Mutations in a minibinder against a PqqD family chaperone

The target is a lasso peptide biosynthesis PqqD family chaperone from Actinomycetes.

Target sequence: MTIFAVRRGVSMTTDDEGTVLLDEHTGAYWQLNSSGSLVLSILLAGGTPQEATKQLADRYAIDHGRAAHDVTDLVNHLREAGLVTI

Starting binder sequence: RRRRRLSEEVLRKIREMVRELEEEAEKRGIIVVAWGKIEADSEEELLRELEEEIEEILESGEGRLIVNFGFRLR

This is the structural model for those sequences.
Amino acid sequence: MTIFAVRRGVSMTTDDEGTVLLDEHTGAYWQLNSSGSLVLSILLAGGTPQEATKQLADRYAIDHGRAAHDVTDLVNHLREAGLVTI
Amino acid sequence: RRRRRLSEEVLRKIREMVRELEEEAEKRGIIVVAWGKIEADSEEELLRELEEEIEEILESGEGRLIVNFGFRLR
Repeated sequence: MTIFAVRRGVSMTTDDEGTVLLDEHTGAYWQLNSSGSLVLSILLAGGTPQEATKQLADRYAIDHGRAAHDVTDLVNHLREAGLVTI
Repeated sequence: RRRRRLSEEVLRKIREMVRELEEEAEKRGIIVVAWGKIEADSEEELLRELEEEIEEILESGEGRLIVNFGFRLR
């Protein structure tokens, strides 16, 4: 079972306008918009990618398959950037 | 050689620019997803490059909702 979490050394701030992640090791900042912040919050709370996909698709009235692809892309980008554990 | 941190004012400006991007994209009927990394020698240059990137995103018109930008001062 894989636990989805922000990596050690990464700081996170979420507000009404989105989420900022700071990688303390590299000094890089990452800004997510409202939709990315929604997905991240669901996954950090222990939700599945399928749950995040459903909420994203419902919230923005988009195709479920497109939402699944977007969730997958975000997770891959966050992992490749070294911001989360999977 | 400590890595420089972005000031709170610049971070607030970045969040505002991303919010404005979302609002403008919605007006144009565009769903925007962008992945990028901006490295700059100063906060002023970083904001200028982000503005240019935002304009390119709006012109591309690609249909995705998630925006994820990376920033770093060199």

All structures and outcomes here are computed predictions, not measurements.

Trial 1. How does R5Y/W35Q fare against the starting binder, the first baseline?

Result: About equally in predicted binding, so the baseline stays. Binder position 5 trades a salt bridge with target E24 for packing against L22 and G27. The binder's Q35 still meets target H77 and adds a hydrogen bond to it. Gains and losses may cancel.

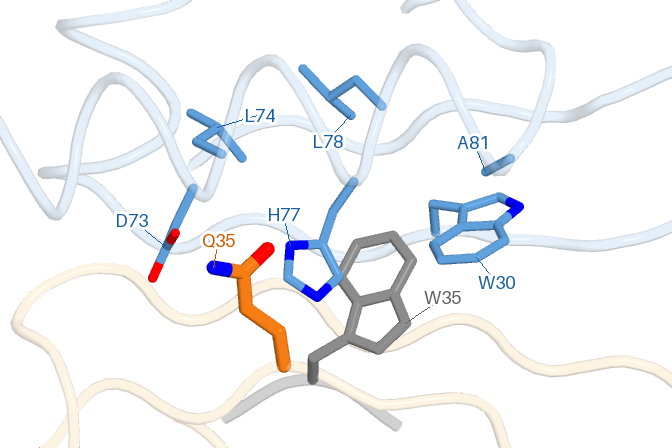
W35Q near target W30, L74 and H77, with the old side chain gray, the new one orange and target residues blue. Here and below, any dashes link polar atoms that lie close in one sampled model; the discussion ignores those that don't recur across predictions.

Trial 2. Is E16P/R72E an improvement or a regression?

Result: Neither; predicted binding is on par and the baseline stays. Binder position 16 only grazes target E17 either way, and position 72 rests against target A28 despite its reversed charge. Proline can disrupt a helix, but no net cost appears.

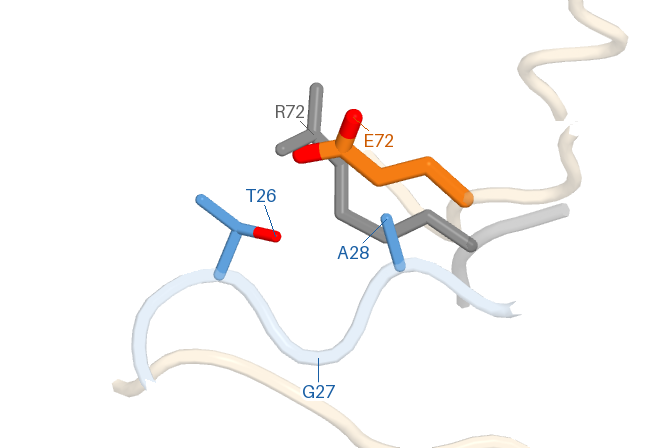
R72E beside target T26, G27 and A28.

Trial 3. How does R15K/V33K look for binding?

Result: Promising: predicted binding improves, and both mutations enter the baseline. Binder K15 preserves the salt bridge to target D15 and now lies against D15 and E17. Binder position 33 has no stable partner before or after, though the binder's L65 backbone gains a hydrogen bond to target D70. Either mutation could be responsible.

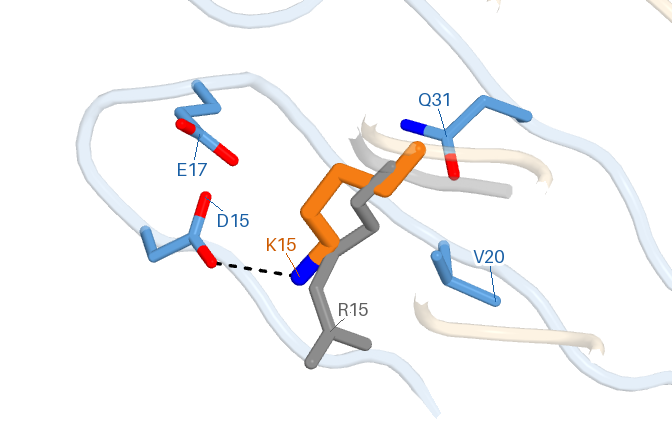
R15K beside target D15, E17, V20 and Q31.

Trial 4. How does W35S/R72N fare compared with the baseline?

Result: It is predicted to fare worse and is dropped. Binder W35 leans against and hydrogen bonds to target H77, which the small serine hardly reaches. Binder position 72 keeps target A28 but loses G27. Reduced packing is a plausible cause.

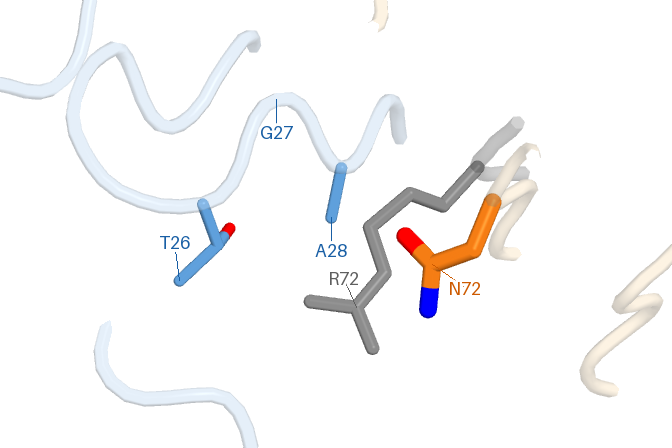
R72N beside target T26, G27 and A28.

Trial 5. Is V67I/F69I an improvement or a regression?

Result: Neither, by prediction, so the baseline stays. Both binder strand positions retain their backbone hydrogen bonds, to target N33 and Q31 respectively. Such pairing needs no particular side chain, which may explain the tolerance, although the binder's helix loses some packing.

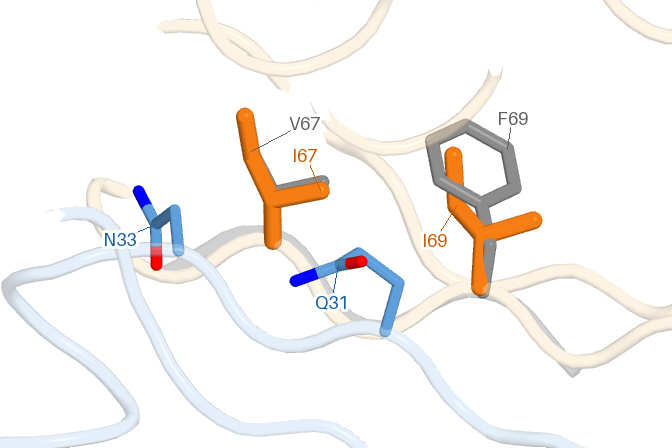
V67I/F69I beside target Q31 and N33.

Trial 6. How does E22Q/F71Y/R72V look for binding?

Result: Poor; predicted binding deteriorates and the set is dropped. Binder Y71 adds packing with target Y29 and Q31. However, binder Q22 retains only a hydrogen bond to target N33, binder V72 loses target G27, and binder W35 loses its hydrogen bond to target H77. These losses may outweigh the gain.

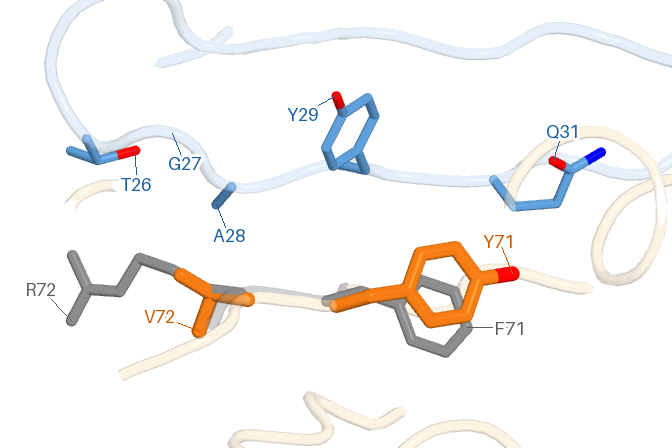
F71Y/R72V near target G27, A28, Y29 and Q31.

Trial 7. How does L11K/R64G/L65P fare compared with the baseline?

Result: It is predicted to fare better and becomes the baseline. Binder P65 loses a backbone bond to target D70 but keeps those to N33 and S35, and extends its packing from Y60 and I62 to S35 and L56. Binder G64 gives up arginine's salt bridges to target D70 and D73, while binder K33 now pairs with D70. Binder position 11 still touches target Y29. Flexible glycine beside rigid proline may seat the loop better on this largely nonpolar patch.

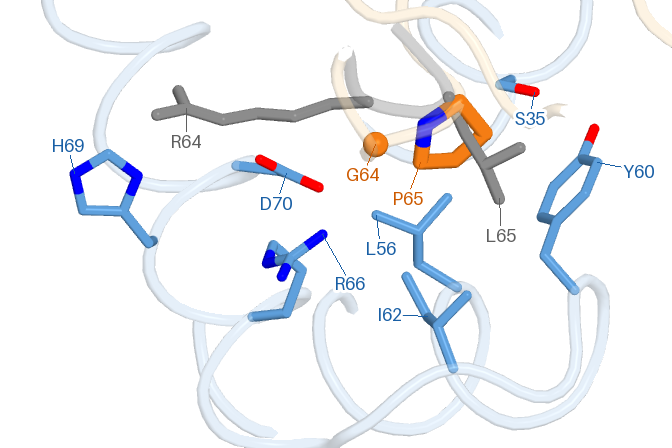
R64G/L65P near target S35, L56, Y60, I62 and D70.

Trial 8. Is W35K/P65I/N68H an improvement or a regression?

Result: A large predicted regression, so the baseline stays. Binder K35 gains a salt bridge to target D73 but loses W30. Binder K33 loses its bridge to target D70, and binder K37 leaves target W30. Binder I65 and H68 preserve their contacts and add hydrogen bonds, so the cost may lie in losing tryptophan's bulk or proline's rigidity.

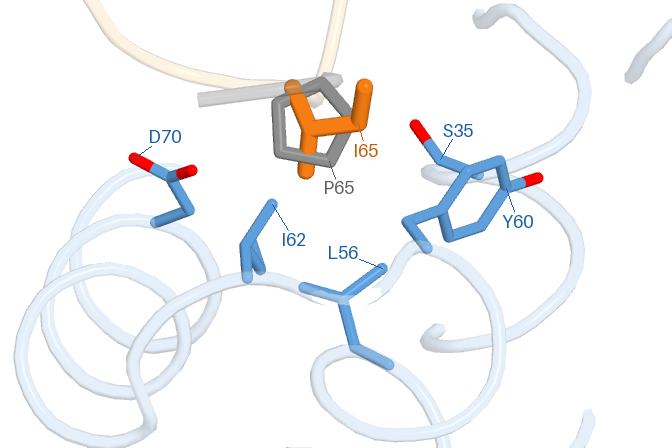
P65I near target S35, L56, Y60, I62 and D70.

Trial 9. How does K33V/G64R/V67L look for binding?

Result: Very poor; predicted binding falls sharply and the set is dropped. The salt bridges to target D70 and D73 pass from binder K33 to binder R64, which also sits near the target's positive R66. Repulsion or reduced loop freedom may contribute. Binder L67 keeps valine's contacts with target N33.

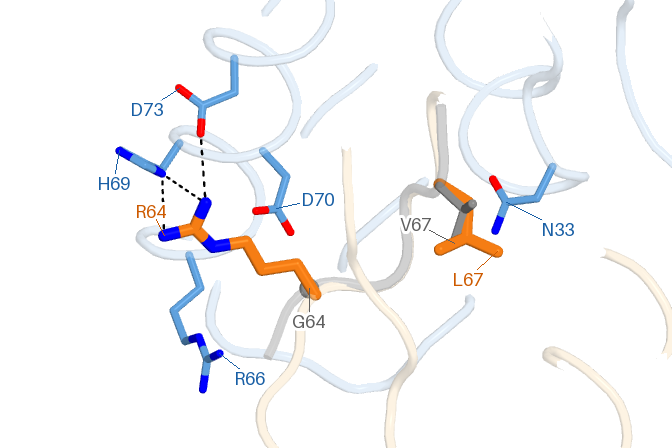
G64R/V67L near target N33, R66, D70 and D73.

Trial 10. How does R5P/R19D/K33T fare compared with the baseline?

Result: Far worse in the prediction, and it is dropped. Binder positions 5, 19 and 33 lose their salt bridges to target E24, E17 and the D70 and D73 pair, respectively. Binder D19 also puts negative charge beside target E17. New links from binder T33 to target R66 and binder K15 to target E17 apparently cannot compensate.

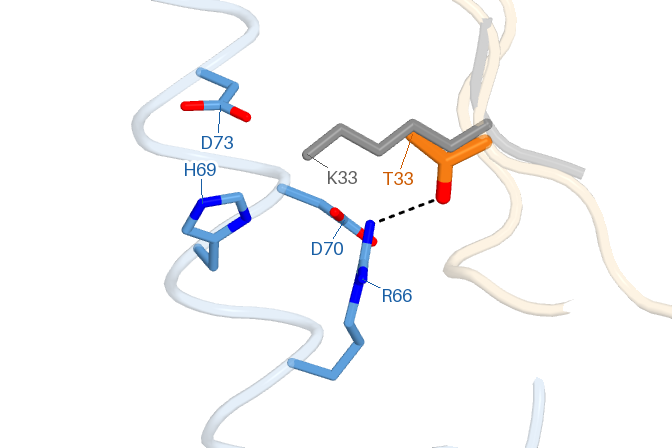
K33T near target R66, H69, D70 and D73.

Trial 11. Is R3P/V67L/N68L an improvement or a regression?

Result: A predicted improvement, and all three join the baseline. Binder L68 loses target L74 but replaces a polar amide with hydrocarbon against W30 and L32, plausibly a better match. Binder P3 gives up a hydrogen bond to target H25 and rests on T26 and G27. Binder L67 holds target N33 as before. No mutation can be credited alone.

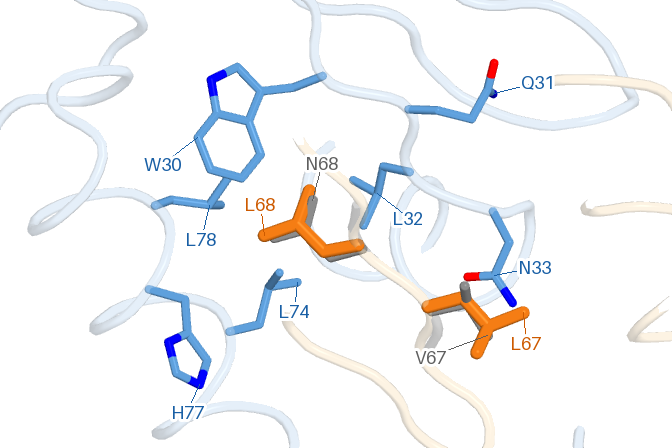
V67L/N68L near target W30, L32, N33 and L74.

Trial 12. How does I14T/L68M look for binding?

Result: Unremarkable, with predicted binding about unchanged, so the baseline stays. The binder's longer M68 additionally reaches target H77 and L78, while binder T14 swaps packing for a hydrogen bond at target Q31. Binder L6 loses target Y29. The extra reach brings no net benefit in this pairing.

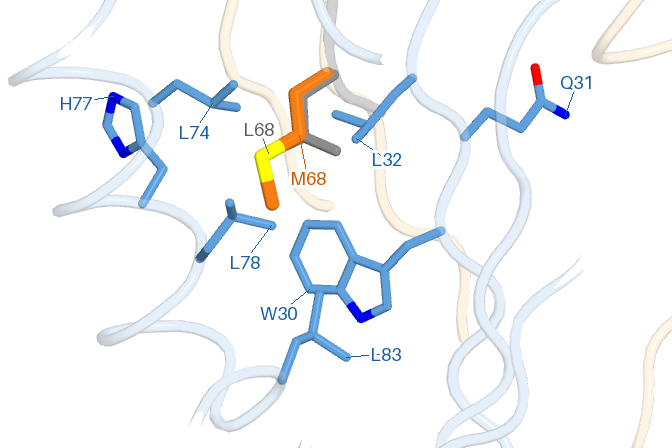
L68M near target W30, L32, H77 and L78.

Trial 13. How does G64R/F71Y fare compared with the baseline?

Result: It is predicted to fare far worse and is dropped. Binder Y71 gains contact with the target's Y29 and Q31, but binder R64 finds no lasting partner. Binder K33 loses its bridge to target D73, and binder P65 its packing against target S35. Replacing glycine may unsettle the loop, though tyrosine could share the blame.

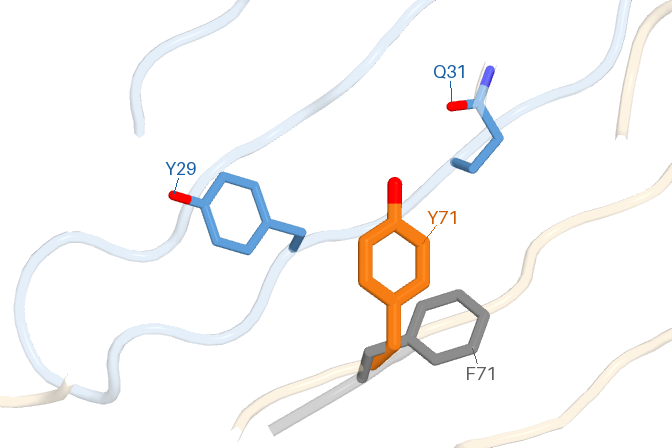
F71Y beside target Y29 and Q31.

Trial 14. Is E22D/F71R an improvement or a regression?

Result: A large regression in predicted binding, so the baseline stays. Binder D22 still engages target N33, and binder R71 keeps the backbone bond to target Y29. Packing elsewhere is both gained and lost, and the contacts do not explain so large a drop.

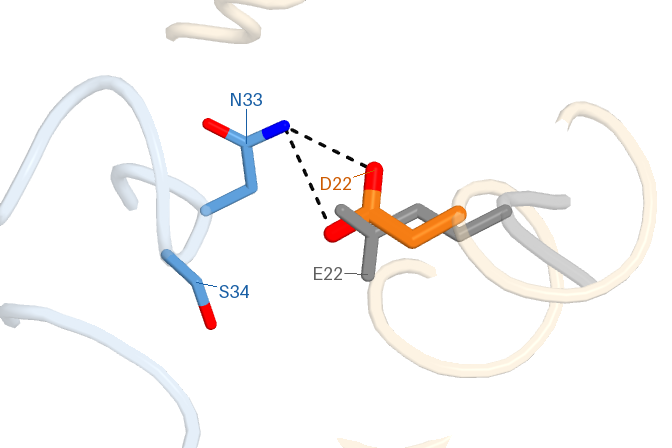
E22D beside target N33 and S34.

Trial 15. How does I31E/K37F look for binding?

Result: Promising: predicted binding improves, and both are carried forward. Binder I31 only brushes target I62, whereas glutamate there forms a salt bridge with target R66. Binder position 37 still meets target W30, now with an aromatic ring. Charge pairing, aromatic packing or both may help.

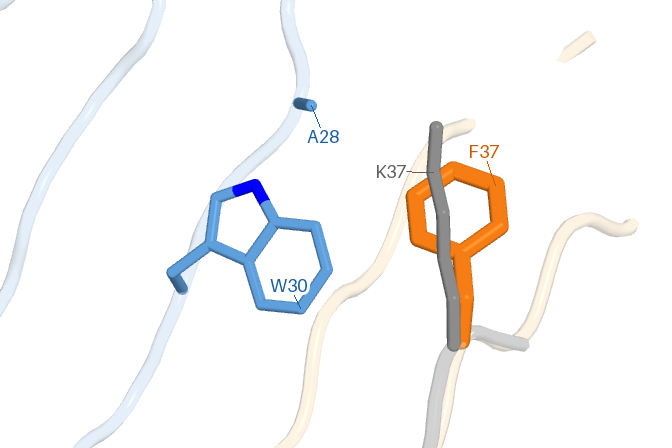
K37F beside target A28 and W30.

Trial 16. How does R4E/R19S/E22D fare compared with the baseline?

Result: Worse in predicted binding, and it is dropped. Binder S19 cannot keep the salt bridge to target E17, although binder K15 picks one up. Binder E4 loses a faint contact with target G27, and binder D22 retains target N33. Removing positive charge may suit this acidic surface poorly.

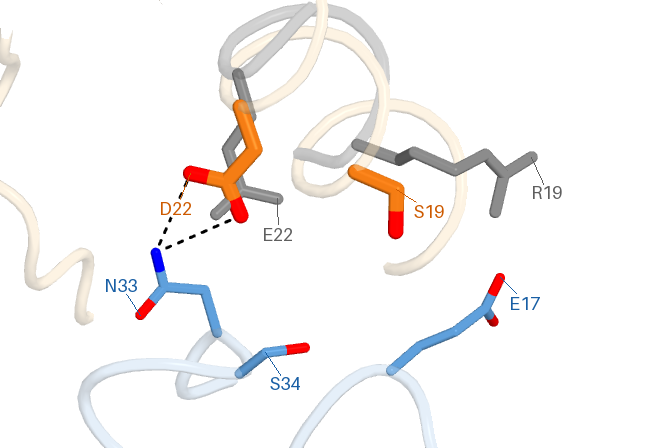
R19S/E22D near target E17, N33 and S34.

Trial 17. Is W35T/P65N/I66K an improvement or a regression?

Result: A large predicted regression, so the baseline stays. Binder N65 loses the backbone bonds to target N33 and S35 and the packing against Y60 and I62. Binder K66 loses isoleucine's seat on target S35, G36, D70 and L74, while binder T35 still touches target H77. Polar side chains probably dislodge the loop.

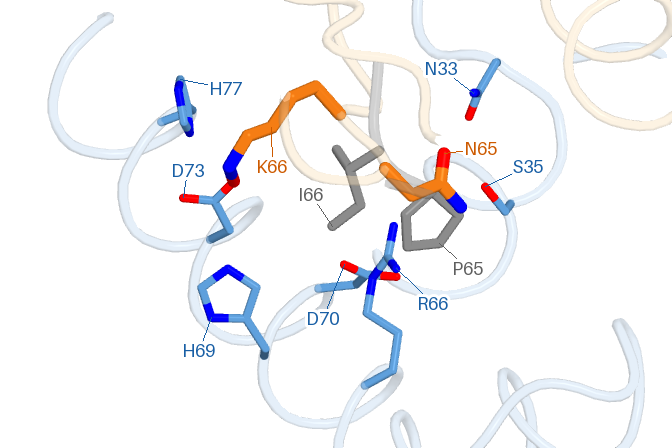
P65N/I66K near target N33, S35 and D70, with the old binder laid onto the new pose.

Trial 18. How does K11L/W35R look for binding?

Result: Poor; predicted binding weakens and the pair is dropped. Binder position 11 touches target Y29 either way. Binder R35 gains a salt bridge to target D73, but binder K33 loses its own to D70, echoing trial 8. A second positive side chain may compete for this acidic patch.

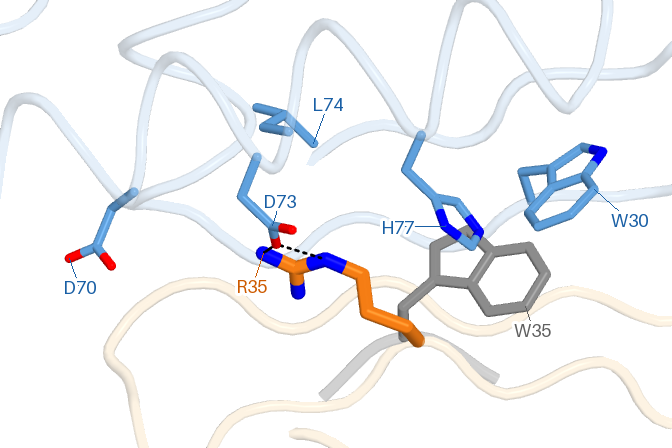
W35R near target W30, D70, D73 and H77.

The best design is the baseline from trial 15, predicted to bind far better than the start, with a confidently modelled interface. It carries R3P/L11K/R15K/I31E/V33K/K37F/R64G/L65P/V67L/N68L.

Final binder sequence: RRPRRLSEEVKRKIKEMVRELEEEAEKRGIEVKAWGFIEADSEEELLRELEEEIEEILESGEGGPILLFGFRLR

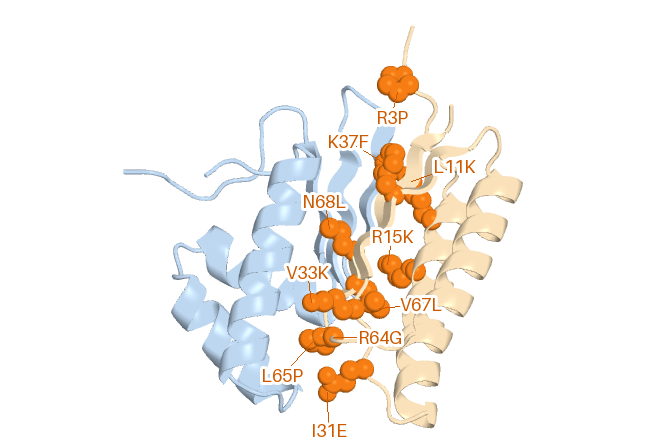
The final complex, with the target pale blue, the binder pale orange and side chains that differ from the start as orange spheres.

What does this target want from a binder? Because mutations come in groups, preferences at single positions are inferences. The predictions favor a binder strand whose positions 67, 69 and 71 pair through the backbone with target N33, Q31 and Y29. Ahead of it, they favor a loop of G64, P65 and I66, the last two covering target S35, Y60, I62 and L74. Nonpolar binder residues L68 and F37 suit target W30, and the binder's bulky W35 suits target H77.

Around this core, the predictions favor complementary charges: binder R5 with target E24, K15 with target D15, R19 with target E17, K33 with target D70 and D73, and E31 with target R66. They disfavor binder variants that strip these positive charges, restore arginine at 64, make both 65 and 66 polar, or put a small or positive residue at 35. Variants replacing binder E22 or F71 also do worse, for less clear reasons.